# Fitting an antibody to a greasy patch with charged edges

How do you cover a hydrophobic patch while satisfying charges of both signs around it? That is the problem posed by this largely helical site on a chemosensory protein from Ditrysia, where valines, alanines and phenylalanines lie among glutamates and lysines.

Here is the target: MNTYLVAVLALAACVLAYDEMYDKIDADKIINDDALFTSYINCMLDKGPCSVEHSADFRKLLPEVIATCCAKCTPIQKKNVRKTVTALSEKRPDDFKAFQAKYDPEGKYEKDFAAFVVASD

And here is our starting antibody Fv: VH: EVQLVQSGAEVKKPGSSVKVSCKASGGSSRKYIISWVRQAPGQGLEWMGGIIIKYGIENYAQKFQGRVTITADESTSTAYMELSSLRSEDTAVYYCARSFLFSPRNLDSWGQGTLVTVSS VL: NFMLTQPHSVSESPGKTVTISCTRSSGDIGKNAVYWYQQRPGSAPTTVIYRNKNRPSGVPDRFSGSIDSSSNSASLTISGLKTEDEADYYCQSFDDSLRGLVFGGGTKLTVL

Backbone model:
Amino acid sequence: MNTYLVAVLALAACVLAYDEMYDKIDADKIINDDALFTSYINCMLDKGPCSVEHSADFRKLLPEVIATCCAKCTPIQKKNVRKTVTALSEKRPDDFKAFQAKYDPEGKYEKDFAAFVVASD
Amino acid sequence: EVQLVQSGAEVKKPGSSVKVSCKASGGSSRKYIISWVRQAPGQGLEWMGGIIIKYGIENYAQKFQGRVTITADESTSTAYMELSSLRSEDTAVYYCARSFLFSPRNLDSWGQGTLVTVSS
Amino acid sequence: NFMLTQPHSVSESPGKTVTISCTRSSGDIGKNAVYWYQQRPGSAPTTVIYRNKNRPSGVPDRFSGSIDSSSNSASLTISGLKTEDEADYYCQSFDDSLRGLVFGGGTKLTVL
Repeated sequence: MNTYLVAVLALAACVLAYDEMYDKIDADKIINDDALFTSYINCMLDKGPCSVEHSADFRKLLPEVIATCCAKCTPIQKKNVRKTVTALSEKRPDDFKAFQAKYDPEGKYEKDFAAFVVASD
Repeated sequence: EVQLVQSGAEVKKPGSSVKVSCKASGGSSRKYIISWVRQAPGQGLEWMGGIIIKYGIENYAQKFQGRVTITADESTSTAYMELSSLRSEDTAVYYCARSFLFSPRNLDSWGQGTLVTVSS
Repeated sequence: NFMLTQPHSVSESPGKTVTISCTRSSGDIGKNAVYWYQQRPGSAPTTVIYRNKNRPSGVPDRFSGSIDSSSNSASLTISGLKTEDEADYYCQSFDDSLRGLVFGGGTKLTVL
């Protein structure tokens, strides 16, 4: 176990989770509605307005979610993030590349985030 | 465009071990997972486990935990699956399959399969 | 832990349409994406549907996938059946509790 990773997880256990209202987000609805999914994607990539429900909040949180591998996420939020990441990768490969280029251009978080994505709660 | 080439067929005695290799070639990225899936004669597909080649991060199906070891050599883009304490019920074709790192459940390329026969 | 149940076999004539079902025994079918694989005799499987309904490049548009929440099942539909479609078909999903992939039992499609 990487000592740095253990320390990060321990600190996350002492910090308040993200707002539980985000647990009520229906990730399946967003992923399966192509127009809605595109609206969230464009907000996150600065290609469109952040006018859909909670998209501005998600845009603000996204760098921390990636950097900490969802350490502050509730269990439901972790499932939703994994589901959304895999849907983005499979359905929107060019947008997925744009996300990586914008939020992790040097692949700094790739190992730990990949481990998070392949896991489940 | 990734090609997965597996080692050749093997005949093993009960109680022994087998190690099957899966070499990935083609493509420009090592950002993938190699899963191992077996198929007993006349039977369906059964997932055994997988490994992220680049990082050596492995996971195993509960049924095989303790008997299967999955490893990787990133420098040769090769994954290995070793199954120990072989029984006649382990006679199967063993496939490796690839998924992209962030699409871990989509097995989009498959090796040719390796027949392992366990007989007394 | 859940199982994916498929009919053991289905048959239909060339030019017709067949639907192969994949029923999830517990939990919501929509919870995790469903993938479909075709395996011709003596060959490795190949993907015909990924993430419920999407076709990889090279897969004919007569292959389609769907999800039905009311029956808790996924379906693979093949229209305009050809003799080359004769194969075994497997559905696959992910089991969060097992942290692993689960395959259906497989369906043998015979094209008469």

Every structure and binding effect we discuss is computed, with nothing measured. Numbering runs sequentially along each chain.

At the outset, heavy-chain Phe102 in CDR-H3 lies against target Val85, Phe96, Glu110, Phe113, Ala114 and Val117. Heavy-chain Lys31 and Lys54 form salt bridges with target Glu110, while light-chain Tyr35 and Arg51 engage target Glu90.

## Variant 1

Heavy-chain F100Y with F102M: by prediction, a worse binder. Methionine keeps the hydrophobic partners of heavy-chain Phe102 but loses target Glu110, and the new tyrosine only grazes target Ser89. A flexible chain may fill this patch less well than a ring, though we cannot separate the two substitutions.

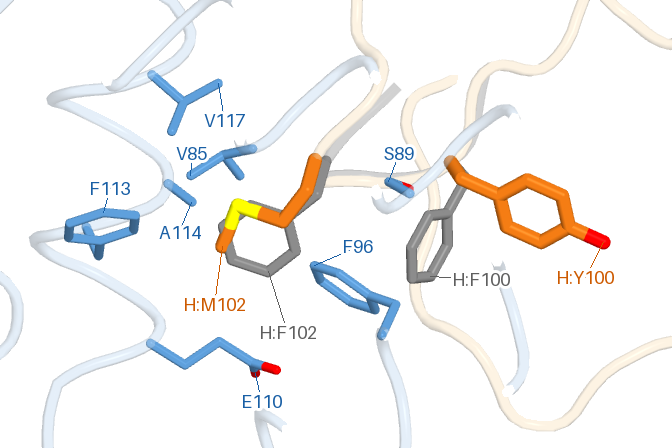
Heavy-chain F100Y and F102M, old side chains gray and new ones orange, with target residues including Ser89 and Phe96 in blue. Only one of the repeated predictions is pictured each time, with dashes for its possible hydrogen bonds; the text follows the consensus of the predictions, so the two can differ.

## Variant 2

Introducing heavy-chain F102M with light-chain Y35H and R99F sharply lowers predicted affinity. No reliable pose emerges, so the new contacts are unknown. The original residues covered the hydrophobic patch, hydrogen-bonded to target Glu90 and touched target Ser120; disturbing all three may be too much.

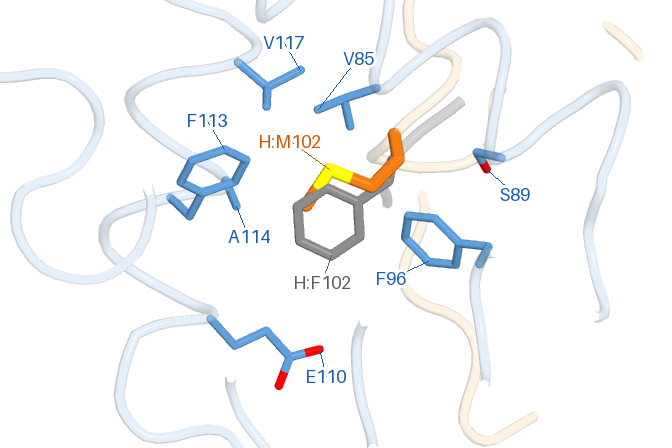
Heavy-chain F102M with target Val85, Phe96 and Phe113.

## Variant 3

Heavy-chain I52W and F102T yield a binder expected to grip far less firmly than the working design. Its placement is uncertain. Tryptophan might crowd the spot where isoleucine met target Ala114 and Val118, and threonine is probably too small to replace a phenyl ring.

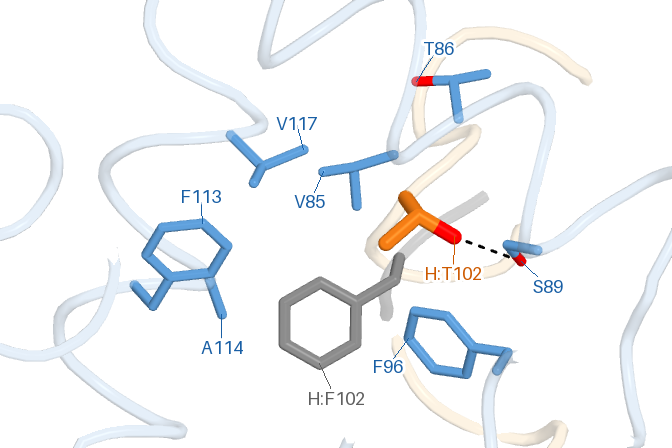
Heavy-chain F102T with target Val85, Phe96 and Val117.

## Variant 4

Heavy-chain F102D with P104V: a much worse binder, as modelled. Again we have no trustworthy pose. Aspartate would bring a charge onto the hydrophobic patch, and valine removes a loop-stiffening proline that rested on target Thr86 and Val118.

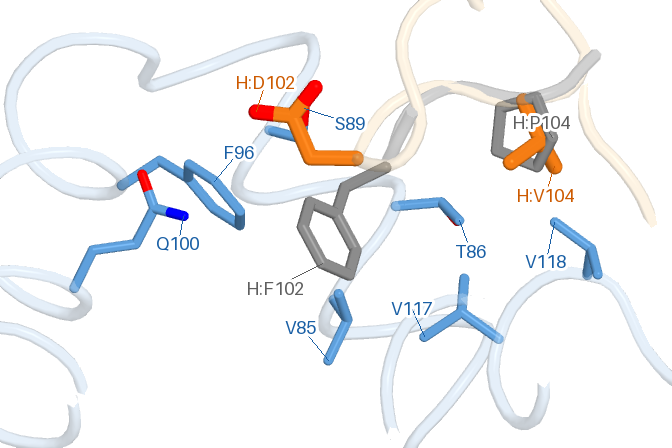
Heavy-chain F102D and P104V, laid onto the earlier design's pose, with target Thr86, Phe96 and Val118.

## Variant 5

Introducing heavy-chain K54D and P104Q with light-chain Y35D lowers computed affinity. The lysine's salt bridge to target Glu110 and the tyrosine's hydrogen bond to target Glu90 both disappear, and the pose shifts. Glutamine trades proline's packing for a backbone hydrogen bond with target Glu90. Plausibly, the two glutamates repel the incoming aspartates.

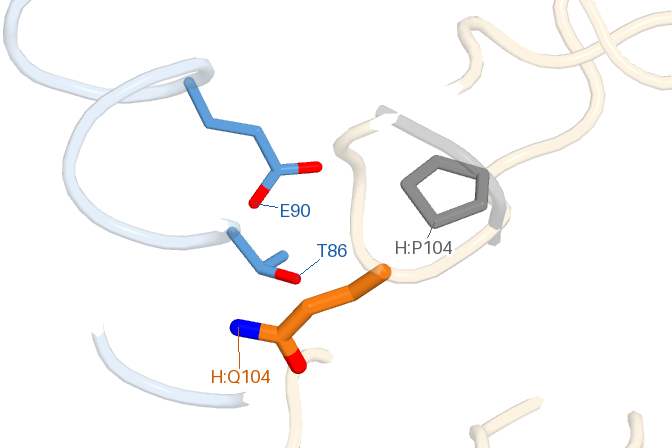
Heavy-chain P104Q with target Thr86 and Glu90, the old binder laid onto the new pose.

## Variant 6

Heavy-chain K31T and light-chain K31Q give a predicted grip weaker than the working design's. Threonine merely brushes target Glu110, where lysine made a salt bridge. Glutamine loses the backbone hydrogen bond to target Lys83 and hardly reaches target Lys79. Either loss could account for the decline.

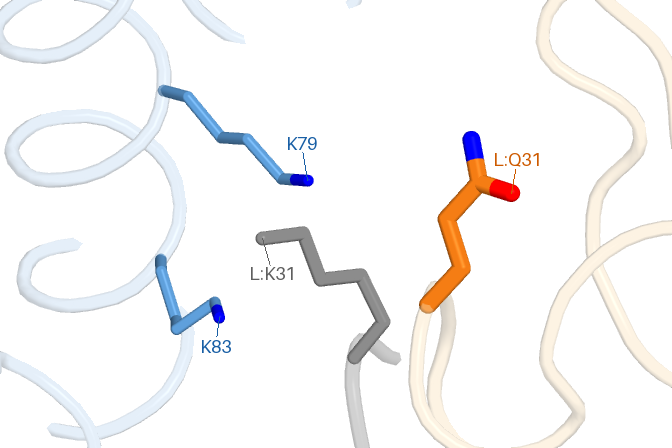
Light-chain K31Q with target Lys79 and Lys83.

## Variant 7

Heavy-chain I57L with F102M: predicted to bind far worse. The isoleucine, in CDR-H2, sat against target Lys111 and Ala115. Both substitutions preserve hydrophobicity, so shape may matter here, but without a dependable pose the contacts cannot tell us.

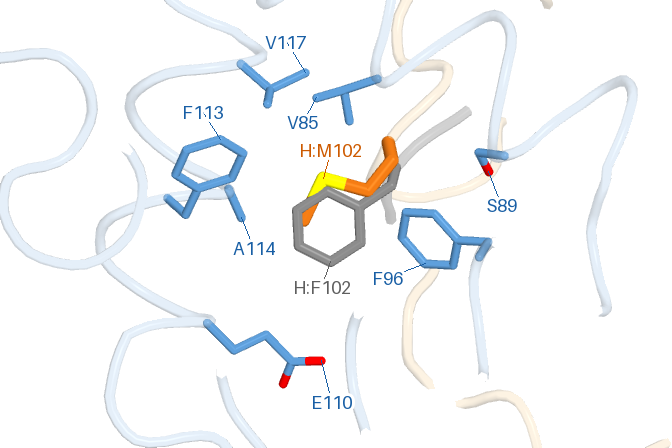
Heavy-chain F102M with target Phe96, Phe113 and Ala114.

## Variant 8

Introducing heavy-chain K31F and light-chain D96G greatly reduces expected affinity. The complex cannot be placed with confidence. Phenylalanine cannot replace the salt bridge to target Glu110, and although the aspartate had no stable contact, glycine might loosen CDR-L3. Our working design is still the starting antibody.

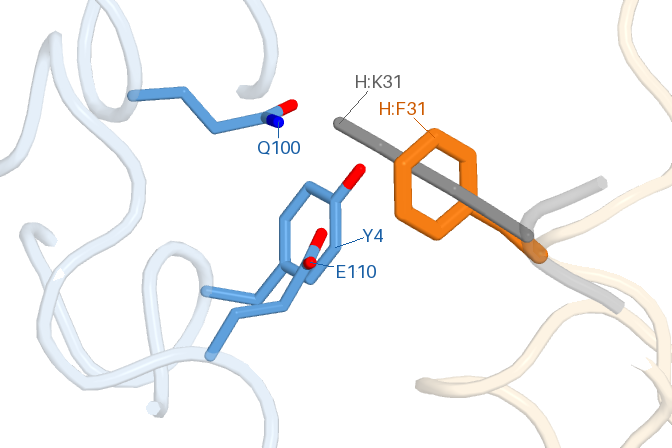
Heavy-chain K31F with target Tyr4, Gln100 and Glu110.

## Variant 9

Light-chain K31S and R99Q yield a binder predicted to hold on more firmly. In CDR-L3, glutamine hydrogen-bonds to the backbone of target Ser120, where arginine simply packed. In CDR-L1, serine gives up a backbone hydrogen bond and only skims target Lys79 and Lys83. The new bond may help, as may removing positive charge near those lysines. We carry both substitutions forward.

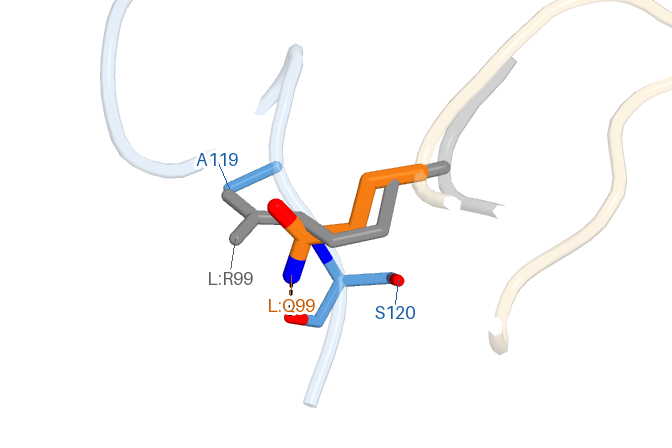
Light-chain R99Q with target Ala119 and Ser120.

## Variant 10

Heavy-chain F102Y with light-chain F94L and S97D: a better binder, by computation. Aspartate forms a salt bridge with target Lys79, where serine had no lasting contact. Tyrosine keeps the ring's hydrophobic partners but loses target Glu110, and leucine gives up packing on target Ser120.

Nearby, heavy-chain Ser103 switches its hydrogen bond from target Ser89 to Glu90, and light-chain Ser31 gains a backbone hydrogen bond to target Lys83. The new charge pair is an appealing explanation, but it is not tested alone. All three substitutions join the working design.

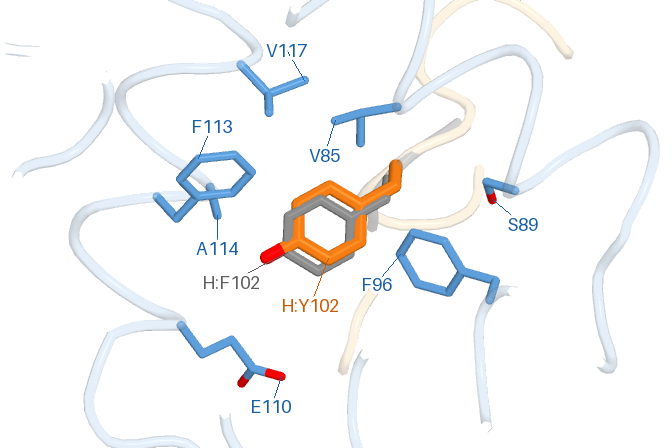
Heavy-chain F102Y with target Val85, Phe96 and Phe113.

## Variant 11

Introducing heavy-chain S103Y and light-chain D97L lowers modelled affinity steeply. Leucine still touches target Lys79 but cannot pair with its charge. Tyrosine abandons serine's hydrogen bond to target Glu90 and lies against target Ser89 and Pro93. The pose shifts, and heavy-chain Tyr102 loses target Val85 and Phe113, perhaps displaced by its bulkier neighbour.

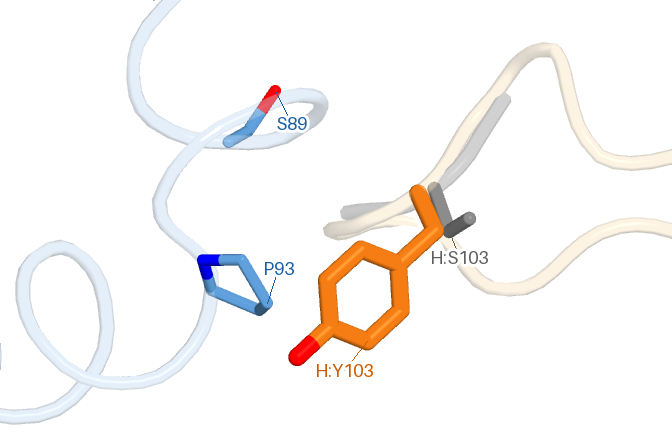
Heavy-chain S103Y with target Ser89 and Pro93, the old binder laid onto the new pose.

## Variant 12

Heavy-chain Y102F and light-chain D96E yield a binder expected to grip about as firmly as the working design. Phenylalanine covers the same patch, adding contact with target Glu110 and a backbone hydrogen bond to target Ser89. Glutamate rests against target Lys79, which aspartate only grazed. This suggests that the ring matters more than its hydroxyl. We keep neither substitution.

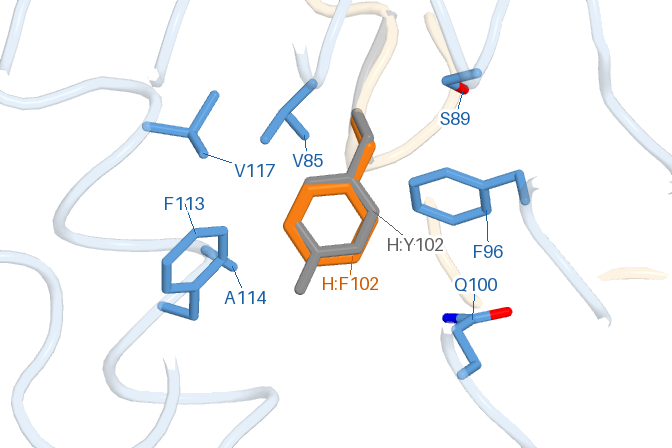
Heavy-chain Y102F with target Ser89, Phe96 and Phe113.

## Variant 13

Heavy-chain S103R with light-chain S31M: a far poorer binder in prediction. Arginine still touches target Glu90, but its hydrogen bonds go to target Ser89 instead. Methionine preserves the backbone bond to target Lys83. These contacts hardly explain so large a drop, although one or both positions may prefer a small residue.

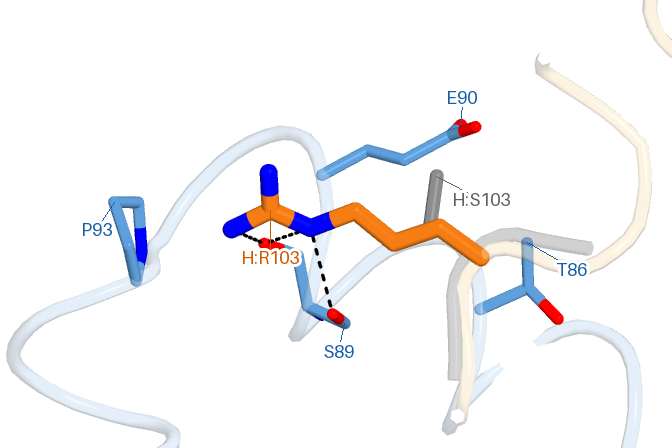
Heavy-chain S103R with target Ser89 and Glu90.

## Variant 14

Introducing heavy-chain R105T with light-chain Y35L and L98G reduces predicted affinity. Light-chain Leu35 loses the tyrosine's hydrogen bond and packing with target Glu90, while the other two positions had only glancing contacts, with target Thr86 and Ser120. Heavy-chain Lys54 also loses its salt bridge to target Glu110, so the cost may come from both glutamates.

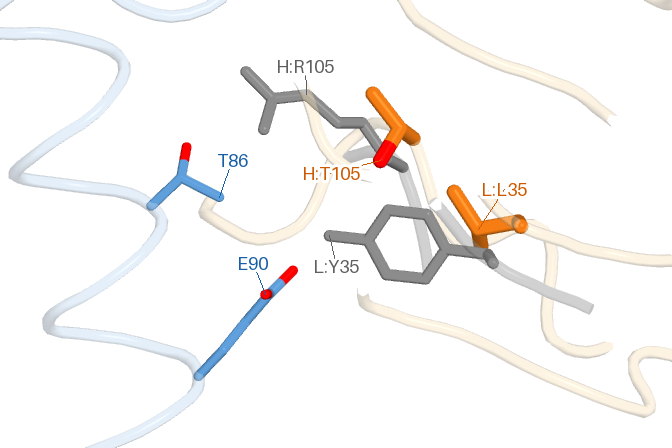
Heavy-chain R105T and light-chain Y35L with target Thr86 and Glu90.

## Variant 15

Heavy-chain I53V and E58P give a firmer computed grip than the working design's. Neither CDR-H2 position makes steady contact with the target, before or after. Yet heavy-chain Ile57 gains packing on target Lys111, and heavy-chain Pro104 on target Val118. The effect is presumably indirect, perhaps through loop shape or stiffness. We keep both.

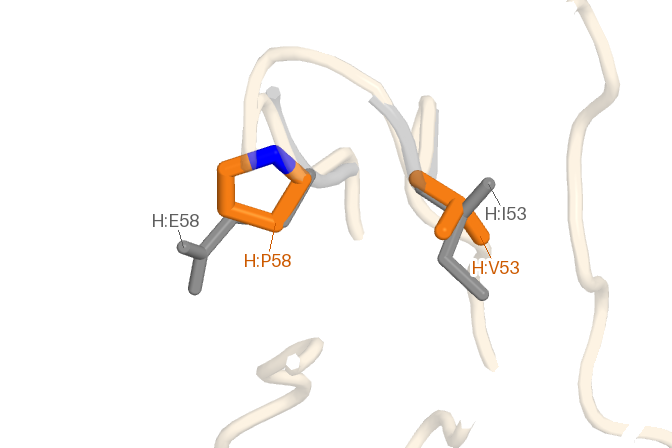
Heavy-chain I53V and E58P, with no target residue close enough to draw.

## What this target wants

The best design overall combines heavy-chain I53V, E58P and F102Y with light-chain K31S, F94L, S97D and R99Q. It is predicted to bind far better than the start, with a confidently modelled interface.

Here is its sequence: VH: EVQLVQSGAEVKKPGSSVKVSCKASGGSSRKYIISWVRQAPGQGLEWMGGIIVKYGIPNYAQKFQGRVTITADESTSTAYMELSSLRSEDTAVYYCARSFLYSPRNLDSWGQGTLVTVSS VL: NFMLTQPHSVSESPGKTVTISCTRSSGDIGSNAVYWYQQRPGSAPTTVIYRNKNRPSGVPDRFSGSIDSSSNSASLTISGLKTEDEADYYCQSLDDDLQGLVFGGGTKLTVL

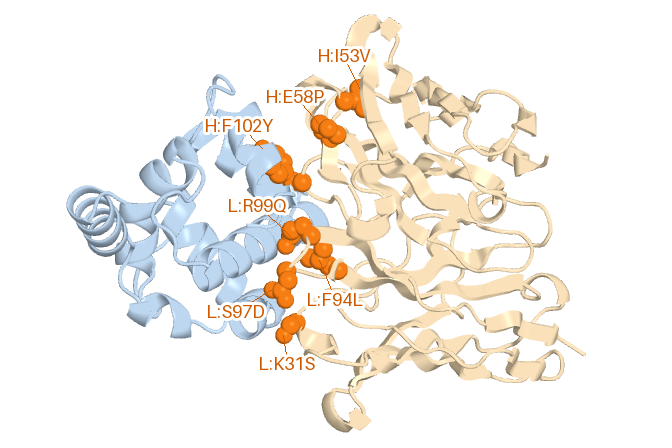
The final complex, target pale blue and binder pale orange, with side chains that differ from the start as orange spheres.

So what do the predictions favor? Every variant changes several residues, so our answers are inferences. At the centre, they favor an aromatic ring, phenylalanine or tyrosine, at heavy-chain position 102, against target Val85, Phe96, Phe113, Ala114 and Val117.

Around it, they favor complementary partners for the charges. Target Glu110 takes heavy-chain Lys31, Lys54 and Tyr55. Target Glu90 takes light-chain Tyr35 and Arg51, along with the small heavy-chain Ser103. Target Lys79 and Lys83 suit light-chain Asp97 and Ser31, and the stretch around target Ser120 suits a neutral light-chain Gln99.

The predictions disfavor variants that remove the central ring, strip the glutamates of their partners, set acids against them, or put bulk at heavy-chain position 103. They also suggest looking just behind the interface, where residues such as heavy-chain Val53 and Pro58 may help position those that touch the target.